# Fitting a nanobody to an arginine-rich helical surface

How can a binder cover a surface where long, charged arginines lie beside small alanines and exposed hydrophobic side chains? Nonpolar patches offer packing, but burying a charge without a partner is costly. This site, on an ankyrin repeat domain-containing protein from Actinomycetes, poses both problems.

Target sequence: MSEPDSTSSEPVELRRRAARGDQDAIDELVELAGSRHDLDELRSFADAGSSDAVDILVELAGERGDRAELQRLAAAGSQDAADILEELDS

Starting nanobody (VHH): QVQLQESGGGLVQAGGSLRLSCAASGSSGSFLLMGWYRQAPGKQREFVAISFGGNVEYAGSVKGRFTISRDNAKNTVYLQMNSLEPEDTAVYYCNVLYKLKAYWGQGTQVTVSA

The predicted pose of the binder on its target:
């Protein structure tokens, strides 16, 4: 990490903006959680209604062959998770 | 529909303390984010504190004097305000992020006299 200030949106500031309903800040927080593989935070956003968070969770579960996570996501309504799960089980 | 009810505001002398409460109703489950903002006369609404997941964050001007906490069972967020100064005089608003949208209370007045 050579320059921390190349990003104008620190996680602390993003959370302040998200608290006010700033949708760009919410999207950035989801992307940051994804890049850090923070599954708990991603699940929290998914539960709050973020389709981007669901997509990231499905992608990560698929890459890892995480059958249990794919089952949970499919049960919660993700068709992509169900499709991936079928391919893994075949 | 989420509804927020603030309480605990009032008039206090400088150096005093107040505890604000904000109860959320009309939702199921807990909130991802609960917080406090304030607006002084003639100024823009400014950030005071938020609780997000297991973390808390404060504006620099209140850090060390104010403490945010929450009771998830009651869907209530609190703001303990110690060492109050006249510059803390404002309408204090609680807010929540629910279904990725912000909901705000009507505000509670805090007045700190010299």
């Amino acid at each position: 990490m050579s320059e921390p200030d190349s990003t104008s949106s620190e996680p602390v500031e993003l959370r302040r903006r998200a608290a006010r309903g700033d949708q760009d800040a919410i999207d950035e927080l989801v992307e940051l959680a994804g890049s850090r593989h923070d599954l708990d935070e991603l699940r929290s956003f998914a539960d709050a209604g973020s389709s981007d968070a669901v997509d990231i969770l499905v992608e990560l579960a698929g890459e890892r062959g995480d059958r249990a996570e794919l089952q949970r996501l499919a049960a919660a309504g993700s068709q992509d998770a169900a499709d991936i799960l079928e391919e893994l089980d075949s | 529909q989420v509804q927020l009810q603030e309480s605990g505001g009032g008039l206090v002398q400088a150096g005093g303390s107040l505890r604000l409460s904000c109860a959320a109703s009309g939702s199921s489950g807990s909130f991802l984010l609960m917080g406090w903002y304030r607006q002084a006369p003639g100024k823009q609404r400014e950030f005071v504190a938020i609780s997000f997941g297991g973390n808390v964050e404060y504006a620099g001007s209140v850090k060390g004097r104010f403490t945010i906490s929450r009771d998830n069972a009651k869907n209530t967020v609190y703001l303990q305000m110690n060492s109050l100064e006249p510059e803390d005089t404002a309408v204090y608003y609680c807010n929540v992020l629910y279904k990725l949208k912000a909901y705000w209370g009507q505000g509670t007045q805090v007045t700190v006299s010299a």

All structures and outcomes here come from computation, not from experiment. Residues are numbered sequentially along each chain, without an antibody numbering scheme. Replacements are always in the binder, and each variant is built on and compared with the current lead, the best design so far.

## 1. How does L33I+F52Q+L100F fare?

It brings a large predicted loss. In the starting design, binder L33 rests on target A18 and A19, and binder F52 on target R15, E41 and F45. L100, in CDR3, nestles against target I26, A48, G49 and S50 while its backbone hydrogen-bonds to Q23. The variant has no reliable pose. Losing one aromatic ring or crowding in another could be responsible.

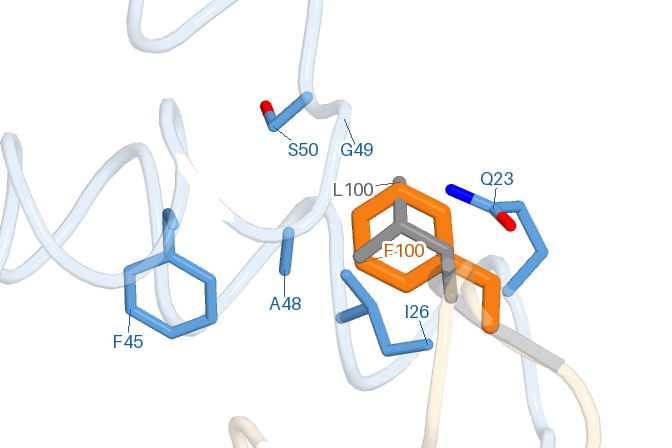
L100F near target Q23, I26, F45 and A48 to S50, with the old side chain gray, the new one orange and target residues blue. These views use one predicted model apiece and draw its polar contacts as dashes; the description keeps to bonds found in a majority of the models.

## 2. What does G54R+E57D do?

It scores far above the start and becomes the current lead. Neither glycine nor arginine at CDR2 position 54 makes lasting target contact. D57, like the longer glutamate, touches target V12 and forms a salt bridge with R15. Nearby, binder I50 gains target A19 and binder N55 gains R15, while F52 leaves E41. The shorter acid may draw the loop closer, but neither replacement is tested alone.

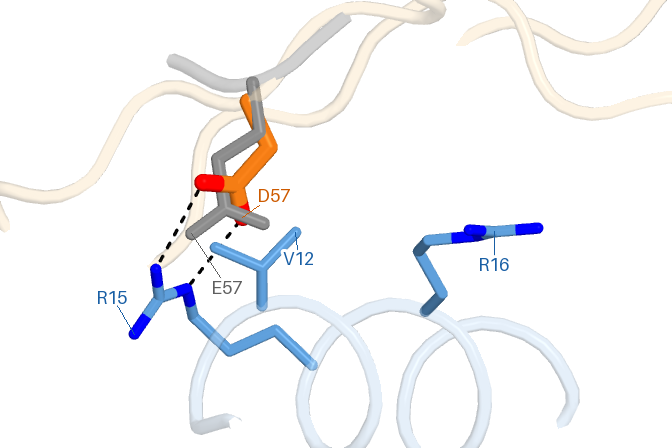
E57D beside target V12, R15 and R16.

## 3. What follows from L32K+L97P?

The pair is predicted to be severely damaging. In the lead, binder L32 covers target S44 and F45, and binder L97 meets target I26. No dependable pose emerges afterward. Lysine brings charge to a largely nonpolar contact and proline constrains the CDR3 backbone, so either could be the cause.

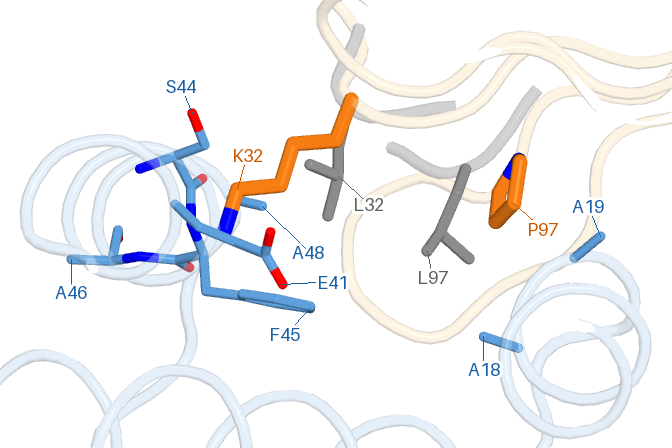
L97P and L32K overlaid on the earlier design's pose, with target A18, A19, E41, S44, F45 and A48.

## 4. Where does I50T+F52Q rank?

It scores below the lead. Binder I50 lies against target R16 and A19, whereas the smaller threonine only grazes R15 and A19. Binder Q52 keeps target R15 and F45 and adds a hydrogen bond to E41, but gives up L29. Elsewhere, binder L33 gains target A18 and binder Y37 loses A19. The new bond apparently does not repay the thinner nonpolar packing.

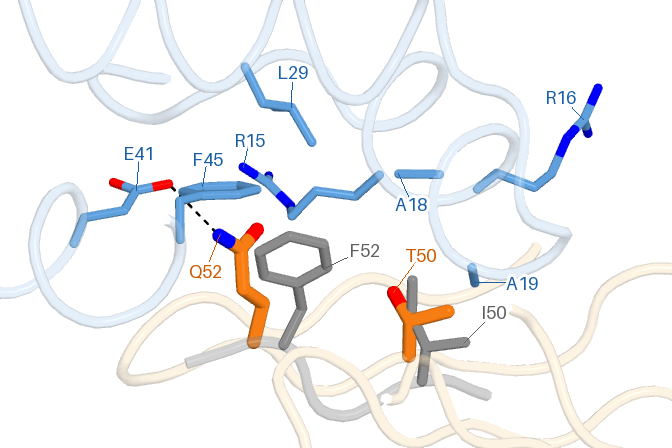
F52Q and I50T among target R15, R16, A18, A19, L29, E41 and F45.

## 5. What happens with N55R+D57W+A102I?

The result is a steep predicted loss, and the complex cannot be placed with confidence. In the lead, binder N55 and D57 both engage target R15, and binder A102 sits against target R20. Tryptophan cannot supply the salt bridge of D57, and isoleucine may need more room than alanine leaves. Both are plausible causes.

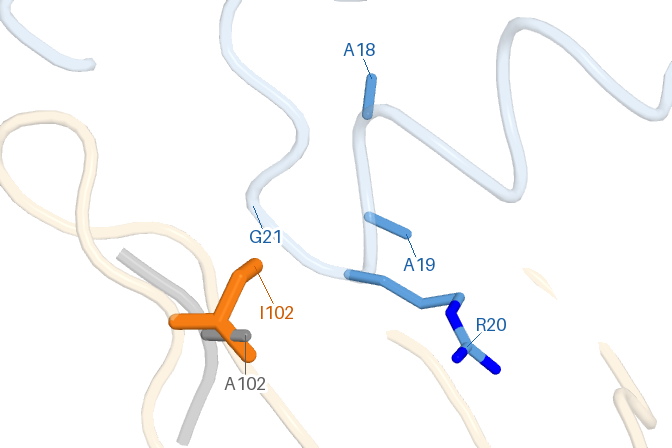
A102I next to target A18, A19, R20 and G21.

## 6. How does N55R+K99R compare?

It is predicted to be tolerated, scoring about level with the lead, which stays. Binder R55 still leans on target R15 and adds salt bridges to D38 and E41, but also approaches the positive R15 and R36. Attraction and repulsion may cancel. Binder position 99 just brushes target A48 with either side chain. This points toward D57W or A102I as the trouble in variant 5.

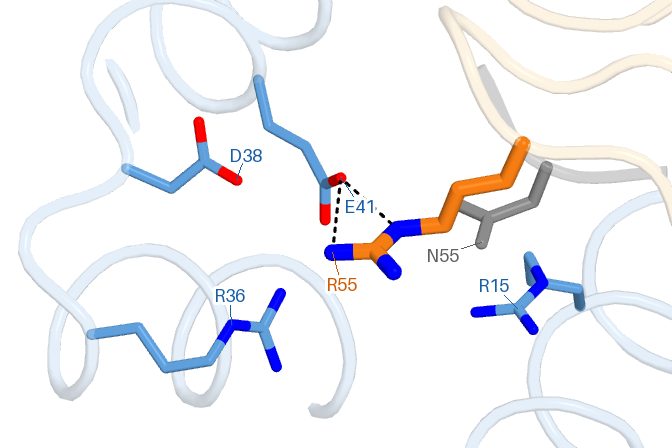
N55R with target R15, R36, D38 and E41.

## 7. What comes of I50W+F52W+A102Q?

It scores far below the lead. Binder I50 normally fits against target R16 and A19, F52 against R15, L29 and F45, and A102 against R20. All three side chains grow, and no trustworthy pose remains. Overcrowding is a reasonable inference, though it cannot be pinned on one position.

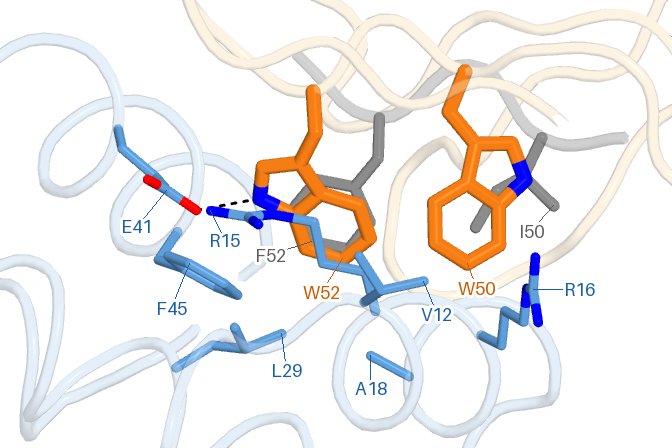
F52W and I50W amid target V12, R15, R16, A18, L29, E41 and F45.

## 8. How does I50T+F52Y+D57Y perform?

These replacements are predicted to be heavily damaging, and the binder's placement becomes uncertain. Threonine trims the nonpolar surface at 50, tyrosine at 52 adds a hydroxyl to a ring beside target L29 and F45, and tyrosine at 57 removes the acid paired with target R15. As in variant 5, losing that charge pair may matter.

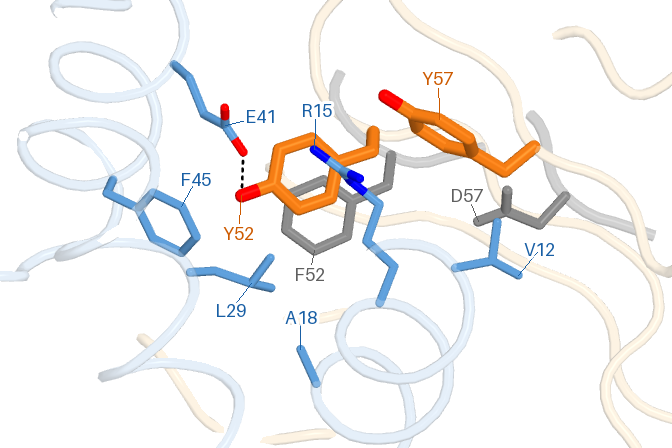
F52Y and D57Y near target V12, R15, A18, L29, E41 and F45.

## 9. What is the effect of L32P+L33G+F52W?

A large predicted loss follows. Binder P32 touches target F45 and A48 instead of S44 and F45, and G33 gives up A19. Binder W52 spreads onto target A18 and A19 and hydrogen-bonds to E41, while the backbone of binder K99 bonds to that of target A48.

However, binder Y37 and I50 lose their packing on A19, and D57 switches its salt bridge from target R15 to R16. Added contacts around one big ring seem a poor trade for this disturbance.

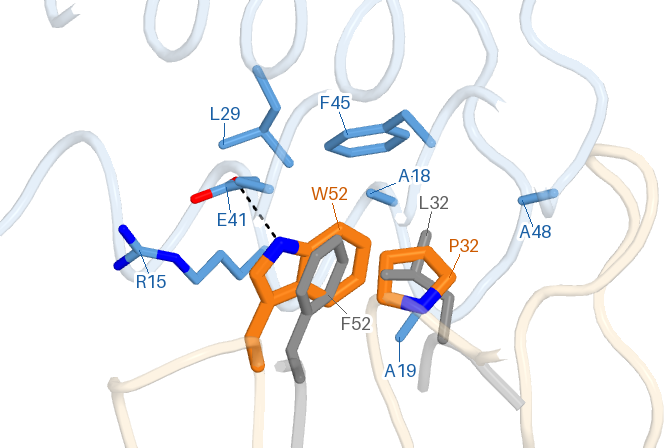
F52W and L32P with target R15, A18, A19, L29, E41, F45 and A48.

## 10. Where does L100H+A102G land?

It scores far below the lead and yields no convincing pose. Histidine puts a polar ring where binder L100 fits between target I26 and the A48 to S50 stretch. Glycine removes the methyl group that meets target R20 and makes the backbone more flexible. Either change could unsettle CDR3.

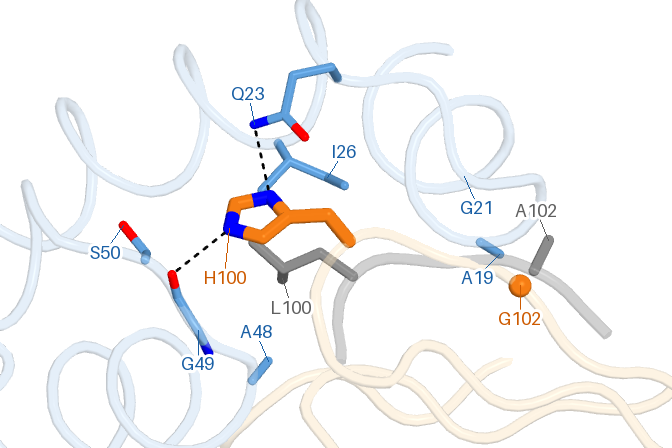
L100H and A102G beside target A19, G21, Q23, I26 and A48 to S50.

## 11. What does L33I+F52L+G53N bring?

It brings a predicted gain and takes over as the current lead. Binder I33 reaches both target A18 and A19, where leucine reached only A19. Binder L52 retains target R15 but releases L29 and F45. N53 hydrogen-bonds to target S44, where glycine had no stable contact. The closer fit and new bond may outweigh the lost ring, though the credit belongs to the set.

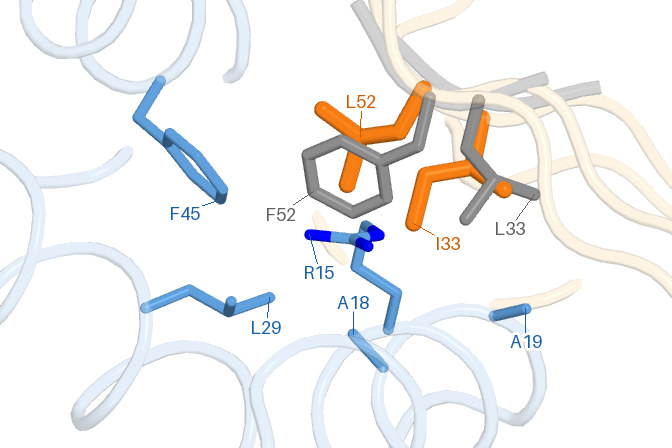
F52L and L33I against target R15, A18, A19, L29 and F45.

## 12. How does L52F+Y58D+L100W turn out?

The set is predicted to be very damaging, with no reliable pose. Binder L52 touches target R15, Y58 only skims R16, and L100 occupies its niche by I26. Earlier leads carry F52, so suspicion falls more on the bulky W100 or the new charge at 58. This is the third ring at position 100 to accompany a lost pose.

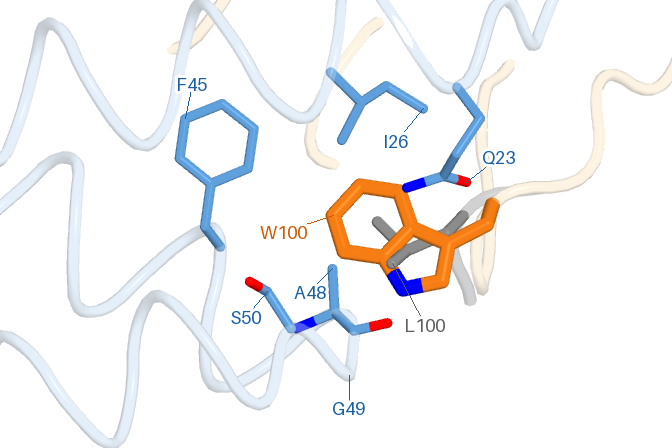
L100W near target Q23, I26, F45 and A48 to S50.

## 13. What about K99Q+K101Q?

The score is essentially unchanged, and the lead is kept. Binder position 99 grazes target A48 before and after, and position 101 makes no persistent contact. These CDR3 charges appear to contribute little, although they flank the closely packed L100.

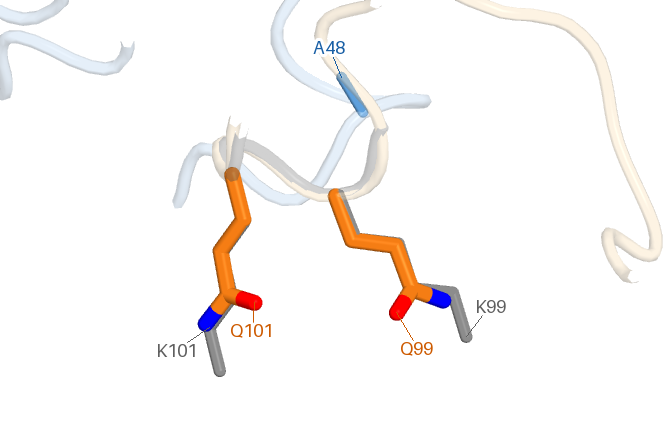
K99Q and K101Q with target A48.

## 14. How does I33L+N55D+K99R score?

It scores below the lead. Binder L33 keeps target A19 but loses A18. Binder D55 adds a salt bridge to target R15 yet sits near the negative E41, and R99 still only skims A48. Since K99R is tolerated in variant 6, reduced packing at 33 or repulsion at 55 is the likelier cause. Both charges tried at 55 meet a like charge as well as a partner.

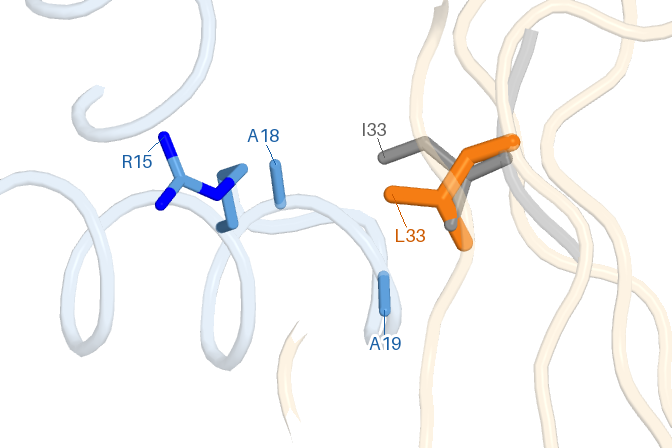
I33L beside target R15, A18 and A19.

## 15. What results from V56L+K99Q?

There is no clear predicted gain or loss, so the lead stands. Binder position 56 has no sustained target contact as valine or leucine, and Q99 brushes target A48 as lysine does. An extra carbon presumably offers little without a surface to cover.

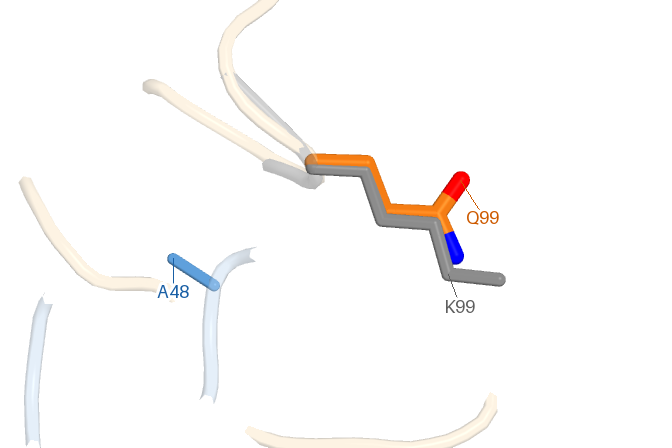
K99Q next to target A48.

## 16. How does L32G+I33F+L97E behave?

It shows a large predicted loss, and its pose is unresolved. Glycine strips away the side chain with which binder L32 covers target S44, F45 and A48. Phenylalanine adds bulk against target A18 and A19, and glutamate brings charge to the contact with target I26. Each could spoil a nonpolar fit.

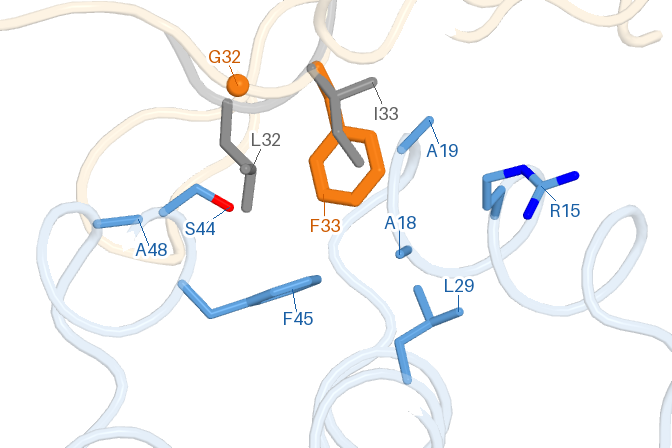
I33F and L32G overlaid on the earlier design's pose, with target R15, A18, A19, L29, S44, F45 and A48.

## 17. What does S30P+K99Q change?

It is predicted to be tolerated, with no real advantage over the lead. Binder position 30, in CDR1, makes no regular target contact as serine or proline, and Q99 again only grazes target A48. Both positions seem peripheral.

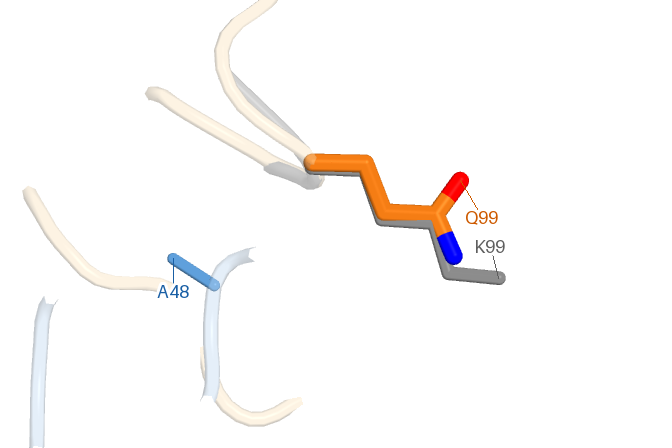
K99Q alongside target A48.

## What the predictions favor at this site

The best design overall is variant 11, carrying L33I+F52L+G53N+G54R+E57D. It scores far above the start, and its predicted interface is moderately confident.

Final sequence: QVQLQESGGGLVQAGGSLRLSCAASGSSGSFLIMGWYRQAPGKQREFVAISLNRNVDYAGSVKGRFTISRDNAKNTVYLQMNSLEPEDTAVYYCNVLYKLKAYWGQGTQVTVSA

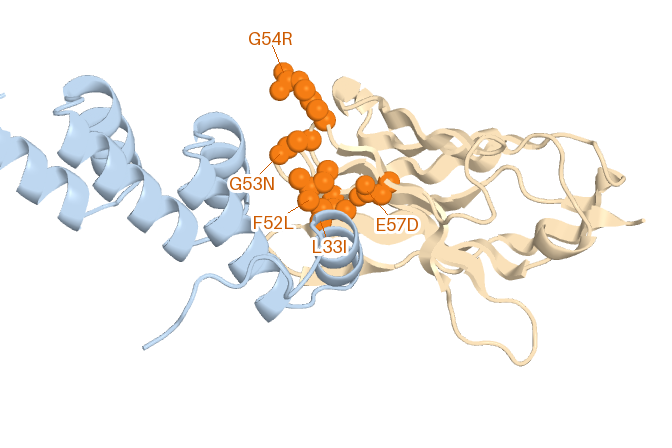
The whole final complex, with the target pale blue, the binder pale orange and side chains that differ from the start as orange spheres.

The predictions favor medium-sized aliphatic side chains on the nonpolar patches: binder L32 on target F45, I33 on A18 and A19, I50 on R15 and A19, and L97 and L100 on I26. Around target R15, they favor leucine at binder 52, neutral asparagine at 55 and aspartate at 57 for the salt bridge. Binder N53 supplies a hydrogen bond to target S44. R54 comes along with D57, but has no contact to explain its role.

The best model also keeps hydrogen bonds from binder Y37 and N95 to the target backbone at R16 and A19. Binder F47 packs against target R16, and Y37, the small A102 and W104 against R20. Binder positions 30, 56, 99 and 101 look permissive.

Because the replacements come in groups, the cautions are inferences. The predictions disfavor rings at binder 57 and 100, tryptophan at 50 or 52, threonine at 50, charge, glycine or proline in place of the packing leucines, and resizing A102. Extra salt bridges show no predicted benefit where they also bring like charges together.